Shaping an antibody against POT1C

An arginine stands out from a loop of Arabidopsis thaliana Protection of telomeres protein 1c (POT1C), and both chains of our starting antibody Fv meet around it. Every structure and binding effect here, however plausible, is a computed prediction rather than a measurement.

The target: MAKKRDSPKLIKIKDAIKLINQEVSLIGIVLEQREPKQCRNNDWICTLRIIDDTYPSPGLTVNVYSRTLEQLPQIKNHDDMILFTRIKMQTFDSGKRVNAACSRWVSSFALFEGEDLILHADEDTSAVFVWDGTDAPPASILAK

The starting antibody: VH: QLQLQESGPGLVKPSETLSLTCTVSGGSISSSSYYWGWIRQPPGKGLEWIGEIYTSGSTYYNPSLKSRVTISVDTSKNQFSLKLSSVTAADTAVYYCARETTYDEWTYDYYFDYWGQGTLVTVSS VL: SYVLTQPPSVSVAPGQTARITCGGNNIGYKSVHWYQQPPGQAPVVVVYYDEDRPSGIPERFSGSNSGNTATLTISRVEAGDEAVYYCQVWDSSSDHYVFGGGTKLTVL

Structure prediction before any mutation:
């Protein structure tokens, strides 16, 4: 049985990079998507670089995992927005660099096109659908 | 600073077992973040991956060597080791130990960020 | 077993750009790592995950990977770049790492 949707507590990227080993929810503009790769365990990964108004450079790297290639985010436009729910903040390179992981079990994402986002924002439902990473993002997810 | 150092006999007779130890200093082999690997290089030739071990004892081996290779870990000594049985002259090589790391713990994609200096093992009667 | 193909050698003049290729079927779906091995020394990773550099590796080392070819590019080549360069991927069909045969870079 599906649970009622909880509104995720969104934070800004500048604050998220300080919360190492914690799960955060955030929204950003996709600046870059790297080519998808197949992992050692035959899962798929793509790497995104996202920004918000608090962290426009260098941006936050987010590694997104899925079971199949088709389940990865399908970025179509440079200004597409993405909502991440419960992604894990982490360090690498001996603590010198920060990225985030969007796992296929505990995390979720939703993509929004700029025009679609504007139209839904006018309706202001404030509800945010939490998608657990197995299907295409629902059209009803509203960006903030 | 993390360092890896190979040790063991430099000369091994054919049909015997090649045995090497890698001593890790400046870091812990017990970390759940790393694999620990062996790579060899015959004189004048390219690199060949032998295998790797995770701190729990899980191993992966090169299929071409799998029947003759054992990699083990001794966390109390901060060491891991290689045994290669039934050696021939074709096993003469420089043997490297190395640490395998990743750019995050969920990528499942590893690369070798620290290498030992290498030790030449000659297989000869 | 997955096959990686590298040219045996590449020669460039100082200050020019060297490009070292690593060929493999659908290598663009694999993460490619590159190692530099100077004469008589252990290898050192110079590029990982196709295009990322470890701390301490100069920006003139760069990588790309698409289709059937990964490329290590070294701009403004210096004499100190003379080494053998190896590409590496994971072969998920038989669960092991594969190295390319190595490319010797000569700076003339």
């Amino acid at each position: 049985m599906a649970k009622k949707r909880d509104s995720p507590k969104l934070i800004k990227i500048k604050d998220a990079i300080k919360l190492i080993n914690q799960e955060v929810s955030l929204i950003g503009i996709v600046l870059e998507q790297r080519e998808p790769k197949q992992c050692r365990n035959n899962d798929w990964i793509c790497t995104l670089r996202i920004i918000d108004d608090t962290y426009p450079s260098p941006g936050l790297t987010v590694n997104v995992y899925s079971r199949t290639l088709e389940q990865l985010p399908q970025i179509k436009n440079h200004d597409d927005m993405i909502l991440f729910t419960r992604i894990k903040m982490q360090t690498f390179d001996s603590g010198k660099r920060v990225n985030a992981a969007c796992s296929r079990w505990v995390s979720s994402f939703a993509l929004f096109e700029g025009e679609d986002l504007i139209l839904h924002a006018d309706e202001d439902t404030s509800a945010v659908f939490v998608w657990d990473g197995t299907d295409a993002p629902p059209a009803s997810i509203l960006a903030k | 600073q993390l360092q890896l150092q190979e040790s063991g006999p430099g000369l091994v007779k054919p049909s015997e077992t090649l045995s090497l130890t890698c001593t890790v200093s400046g870091g812990s082999i017990s970390s759940s973040s790393y694999y620990w690997g062996w790579i060899r290089q015959p004189p004048g030739k390219g690199l060949e991956w032998i295998g790797e071990i995770y701190t729990s004892g899980s191993t992966y081996y090169n299929p071409s060597l799998k029947s003759r290779v054992t990699i083990s870990v001794d966390t109390s000594k901060n060491q891991f080791s290689l045994k290669l049985s039934s050696v021939t002259a074709a096993d003469t090589a420089v043997y490297y130990c190395a640490r395998e790391t990743t750019y995050d713990e969920w990528t499942y994609d590893y690369y070798f960020d620290y290498w030992g200096q290498g030790t030449l093992v000659t297989v000869s009667s | 077993s997955y096959v990686l193909t590298q040219p045996p050698s590449v020669s460039v003049a100082p200050g020019q750009t060297a490009r070292i290729t690593c060929g493999g079927n659908n290598i663009g779906y694999k993460s490619v790592h590159w190692y530099q091995q100077p004469p008589g020394q252990a290898p050192v990773v110079v590029v990982y995950y196709d295009e990322d550099r470890p701390s301490g590796i100069p920006e003139r080392f760069s990588g790309s990977n698409s289709g059937n070819t990964a490329t290590l590019t070294i701009s403004r080549v210096e004499a100190g770049d003379e080494a053998v360069y190896y590409c590496q991927v994971w072969d998920s069909s038989s669960d092991h790492y594969v190295f390319g045969g190595g490319t010797k870079l000569t700076v003339l």

Numbering runs sequentially along each chain, following no antibody scheme. That arginine, target Arg40, forms a salt bridge with heavy-chain Glu52 and rests against light-chain Trp90. The heavy-chain CDR-H3 loop covers target Tyr65 and Phe92, while acidic light-chain residues pair with target Arg34 and Lys37. Each mutant is built from, and compared with, the best so far, our working design.

Where does heavy-chain p.Thr102Val/p.Thr107Ser/p.Tyr108His rank against the start? Level with it in predicted binding. Heavy-chain Ser107 lets go of target Tyr65, Val102 finds no lasting partner, and His108 trades target Arg40 and Asn41 for Cys39. A new salt bridge from heavy-chain Glu100 to target Arg40 may offset the losses. We keep the start.

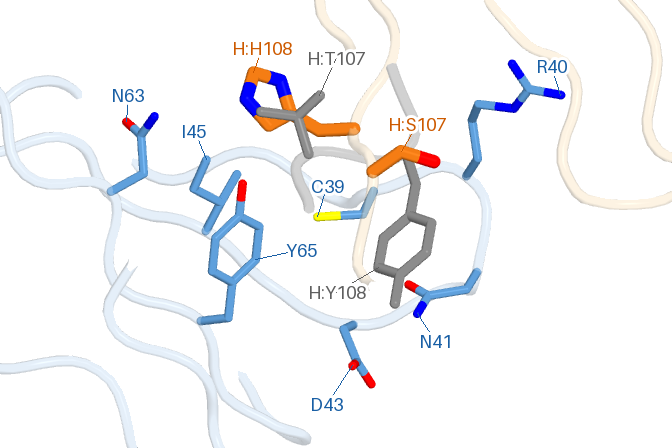
Heavy-chain p.Thr107Ser/p.Tyr108His near target Cys39, Arg40 and Tyr65, with old side chains gray, new ones orange and target residues blue. These views use one predicted model apiece and draw its polar contacts as dashes; some don't hold up in repeat predictions, and the text doesn't count them.

After heavy-chain p.Tyr103Trp/p.Thr107Val, does the antibody bind more or less avidly? Slightly more avidly, the prediction suggests. The new side chains still lean on target Phe92 and Tyr65 respectively, although backbone hydrogen bonds to target Asn99 and Tyr65 disappear. Perhaps the added nonpolar surface suits those aromatic rings. This becomes the working design.

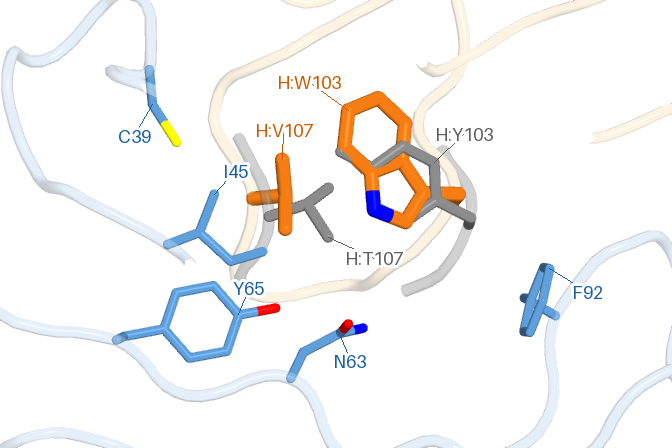
Heavy-chain p.Tyr103Trp/p.Thr107Val beside target Tyr65 and Phe92.

Is heavy-chain p.Trp103Tyr/p.Tyr108Leu with light-chain p.Asp52Phe good or bad for binding? Probably bad, as modelled. The heavy-chain replacements stay in touch with target Phe92, Arg40 and Asn41, but light-chain Phe52 merely lies against target Arg34, where aspartate makes a salt bridge. Losing that charge pair is a plausible cost, though it is not tested alone. We take none of these forward.

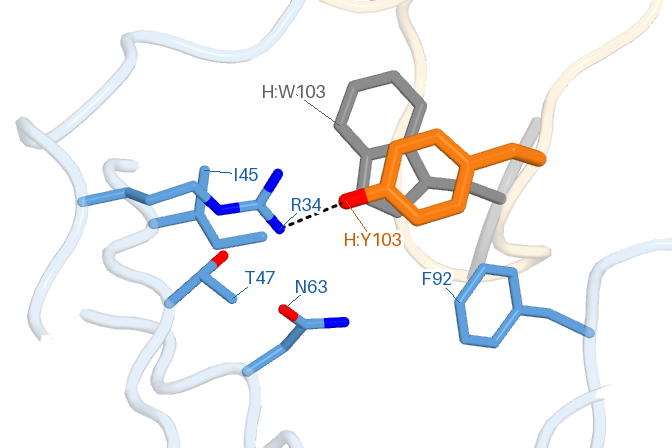
Heavy-chain p.Trp103Tyr with target Arg34, Ile45 and Phe92.

Is heavy-chain p.Trp103Tyr/p.Val107Ser/p.Tyr108Arg an upgrade or a downgrade? A predicted upgrade. Heavy-chain Tyr103 recovers the backbone hydrogen bond to target Asn99, and Ser107 the one to target Tyr65. Heavy-chain Arg108 gives up a backbone bond to target Arg40 and lies along that residue and Asn41. The restored bonds may seat the loop better, but the credit is shared. All three mutations enter the working design.

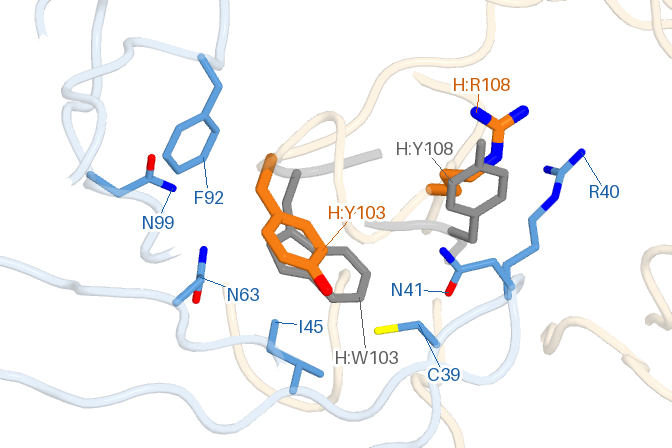
Heavy-chain p.Trp103Tyr/p.Tyr108Arg among target Arg40, Asn41, Phe92 and Asn99.

Is heavy-chain p.Tyr103Phe/p.Arg108Gly likely to gain or lose affinity? Likely neither; computed affinity holds. Heavy-chain Phe103 keeps target Phe92 and Asn99 and also reaches Ile45 and Asn63. Glycine sheds the arginine's side-chain contacts, but heavy-chain positions 107 and 108 now form backbone hydrogen bonds with target Arg40, apparently an even exchange. The working design stays.

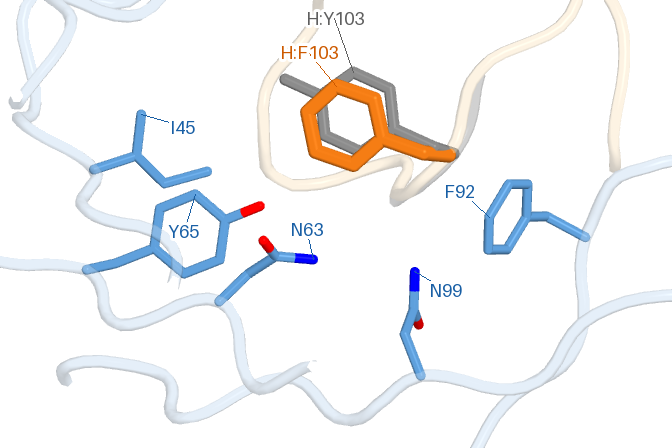
Heavy-chain p.Tyr103Phe amid target Ile45, Asn63 and Phe92.

How should heavy-chain p.Asp104Ala be ranked? Level with the working design in modelled binding. Alanine cannot make the aspartate's hydrogen bonds to target Tyr65 and Gln90, and only grazes the surface. New backbone bonds from its loop neighbours to target Tyr65 and Arg40 may compensate. We retain the aspartate.

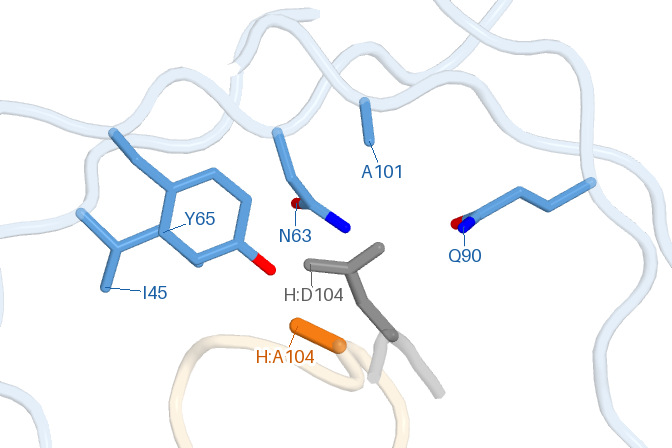
Heavy-chain p.Asp104Ala facing target Asn63, Tyr65 and Gln90.

Does heavy-chain p.Arg108His make the antibody bind more or less avidly? Probably less avidly, by prediction. Histidine stays against target Arg40 and adds a backbone hydrogen bond there, but loses target Asn41. That loss is an incomplete explanation, since the glycine mutant tolerates it; the ring may simply fit less comfortably. We leave this mutation behind.

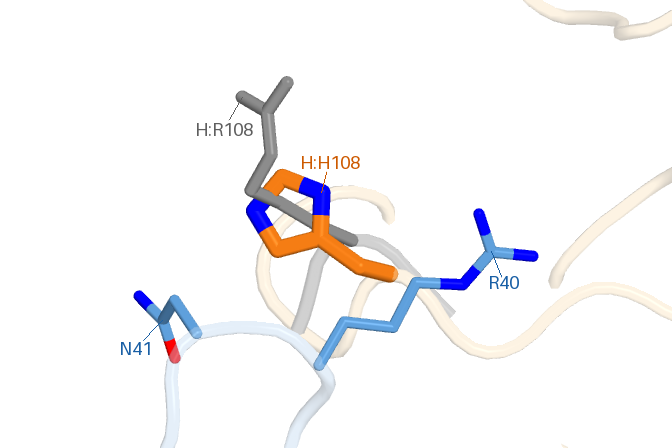
Heavy-chain p.Arg108His next to target Arg40 and Asn41.

Good or bad for binding: light-chain p.Glu51Tyr? Bad, the calculation says. In CDR-L2, the glutamate forms a salt bridge with target Arg34. Tyrosine still touches that arginine and hydrogen-bonds to it, but carries no charge. Extra contacts elsewhere do not rescue the mutant, suggesting that charge pairing matters here. Glutamate stays.

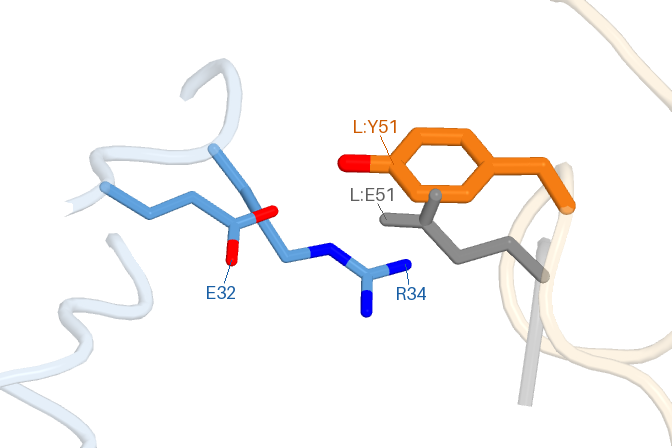
Light-chain p.Glu51Tyr near target Glu32 and Arg34.

Would you call heavy-chain p.Trp106Tyr/p.Arg108Gly/p.Tyr111Trp an upgrade or a downgrade? An upgrade in predicted binding. Heavy-chain Tyr106 keeps target Tyr65 but exchanges Ala101 and Ser103 for Trp105 and Asp43, hydrogen-bonding to the latter. A ring tipped with a hydroxyl seems well suited to this aromatic and acidic patch. Heavy-chain Gly108 makes a backbone bond to target Arg40. Heavy-chain position 111 has no persistent target contact before or after, so any contribution is presumably indirect. We adopt all three.

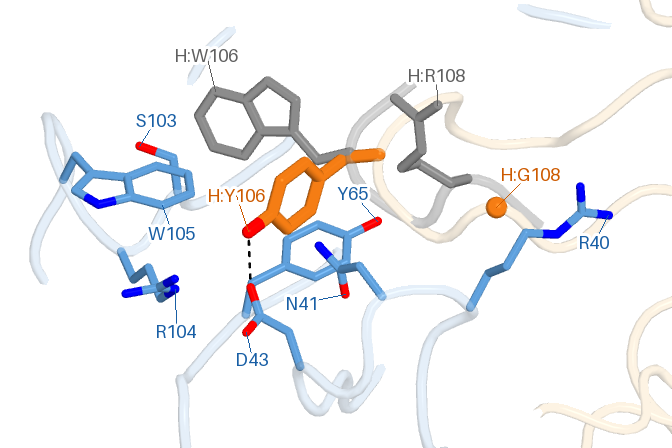
Heavy-chain p.Trp106Tyr/p.Arg108Gly with target Arg40, Asp43, Tyr65 and Trp105.

Should heavy-chain p.Thr102Arg/p.Tyr106Trp/p.Gly108His gain or lose affinity? It is expected to lose affinity. The tryptophan abandons target Asp43 and Trp105, the arginine finds no stable partner, and heavy-chain Tyr103 loses its bond to target Asn99. These losses seem to outweigh the histidine's hydrogen bond to target Asn41 and new salt bridges elsewhere to target Arg40 and Lys88. The working design stands.

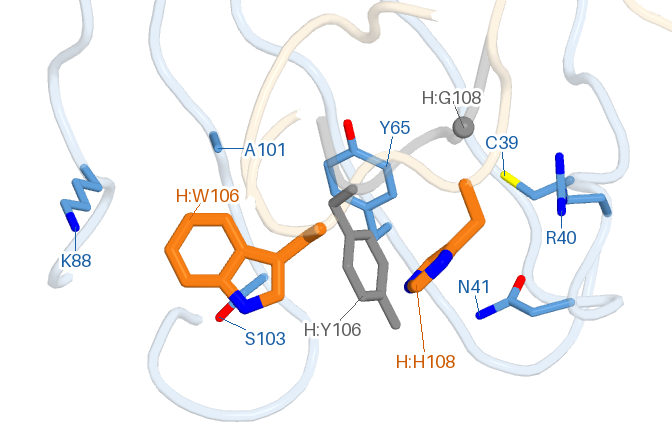
Heavy-chain p.Tyr106Trp/p.Gly108His beside target Arg40, Asn41, Tyr65 and Lys88.

Where would you rank heavy-chain p.Tyr106Trp/p.Trp111Tyr? Far below the working design in computed binding. Heavy-chain Trp106 touches target Tyr65 and Trp105 but loses Asp43, and heavy-chain Tyr103 slips off target Ile45. Heavy-chain position 111 still has no steady partner. Because the glycine is untouched, this result points to the two reverted positions without separating them. We keep neither reversal.

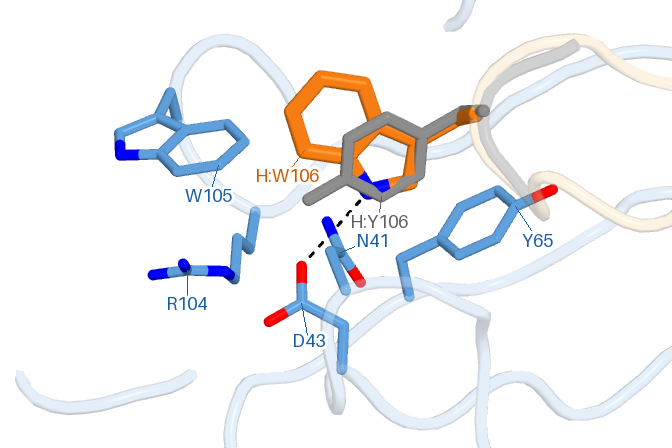
Heavy-chain p.Tyr106Trp near target Asp43, Tyr65 and Trp105.

After heavy-chain p.Tyr106Trp/p.Ser107Asn/p.Gly108His, is binding more or less avid? Less avid, it seems from the model. The bond to target Asp43 goes again, and heavy-chain positions 107 and 108 surrender their backbone bonds to target Arg40, engaging only target Tyr65 and Asn41. Heavy-chain Tyr103 also loses target Ile45 and Asn99, so the bulkier loop may sit differently. We set this mutant aside.

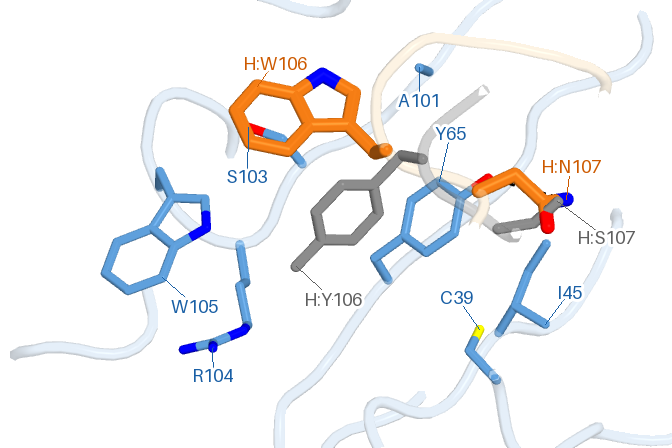
Heavy-chain p.Tyr106Trp/p.Ser107Asn among target Tyr65, Ser103 and Trp105.

Is heavy-chain p.Tyr103Phe/p.Tyr106Phe good or bad for binding? Neither, by prediction. Heavy-chain Phe103 preserves the tyrosine's contacts. Heavy-chain Phe106 keeps target Tyr65 and moves from Asp43 and Trp105 to Ala101 and Ser103, while heavy-chain Glu105 gains a salt bridge to target Lys88. The bond to target Asp43 therefore appears replaceable. Both tyrosines stay in the working design.

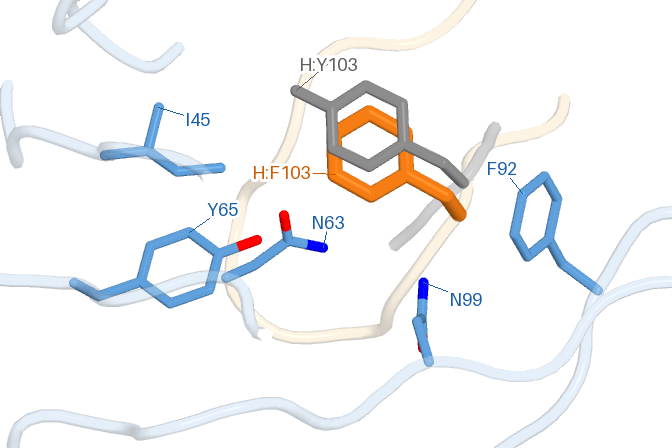
Heavy-chain p.Tyr103Phe with target Ile45, Phe92 and Asn99.

Upgrade or downgrade: heavy-chain p.Tyr103Phe/p.Tyr106Trp with light-chain p.Glu51Tyr? Neither; a sideways move in predicted binding. Heavy-chain Phe103 holds its contacts, while the hydrogen bond to target Asp43 and the glutamate's salt bridge to target Arg34 vanish. Earlier mutants would lead us to expect a loss, and the contacts do not explain its absence. The working design is unchanged.

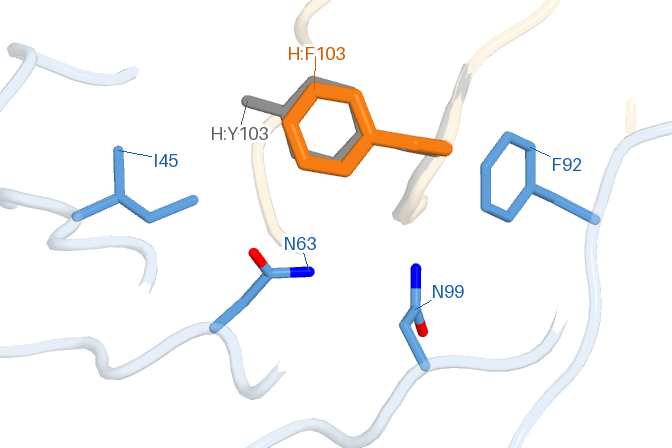
Heavy-chain p.Tyr103Phe beside target Ile45, Asn63, Phe92 and Asn99.

The best design overall carries heavy-chain p.Trp106Tyr/p.Thr107Ser/p.Tyr108Gly/p.Tyr111Trp and is predicted to bind far better than the start.

Its sequence: VH: QLQLQESGPGLVKPSETLSLTCTVSGGSISSSSYYWGWIRQPPGKGLEWIGEIYTSGSTYYNPSLKSRVTISVDTSKNQFSLKLSSVTAADTAVYYCARETTYDEYSGDYWFDYWGQGTLVTVSS VL: SYVLTQPPSVSVAPGQTARITCGGNNIGYKSVHWYQQPPGQAPVVVVYYDEDRPSGIPERFSGSNSGNTATLTISRVEAGDEAVYYCQVWDSSSDHYVFGGGTKLTVL

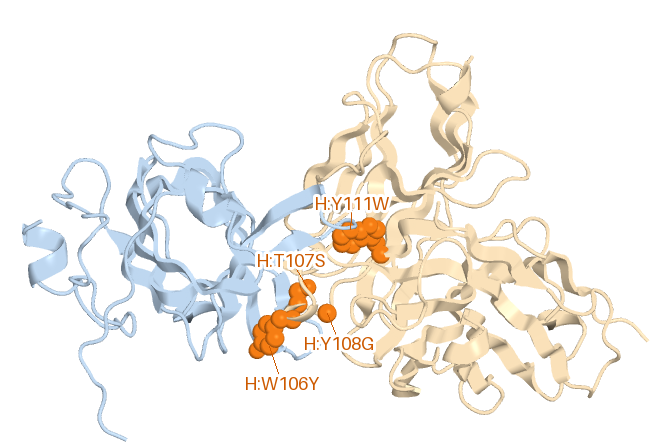
The final complex, with the target pale blue, the antibody pale orange and side chains that differ from the start as orange spheres.

What, then, does POT1C want from a binder? On the heavy chain, the predictions favor tyrosine or phenylalanine at 103, against target Ile45, Asn63 and Phe92. They favor tyrosine at 106, against target Asp43, Tyr65 and Trp105, together with tryptophan at 111; phenylalanine at 106 is also tolerated. Small residues, serine at 107 and glycine at 108, suit backbone bonding to target Arg40, which heavy-chain Glu52 and light-chain Trp90 and Tyr97 also hold. Heavy-chain Asp104 looks replaceable despite its hydrogen bonds.

On the light chain, the predictions favor keeping acidic residues at 50 to 52, opposite target Lys37 and Arg34. They lean against aromatics at light-chain 51 and 52, histidine at heavy-chain 108 and a return to tryptophan at heavy-chain 106, though several of these costs disappear in particular combinations.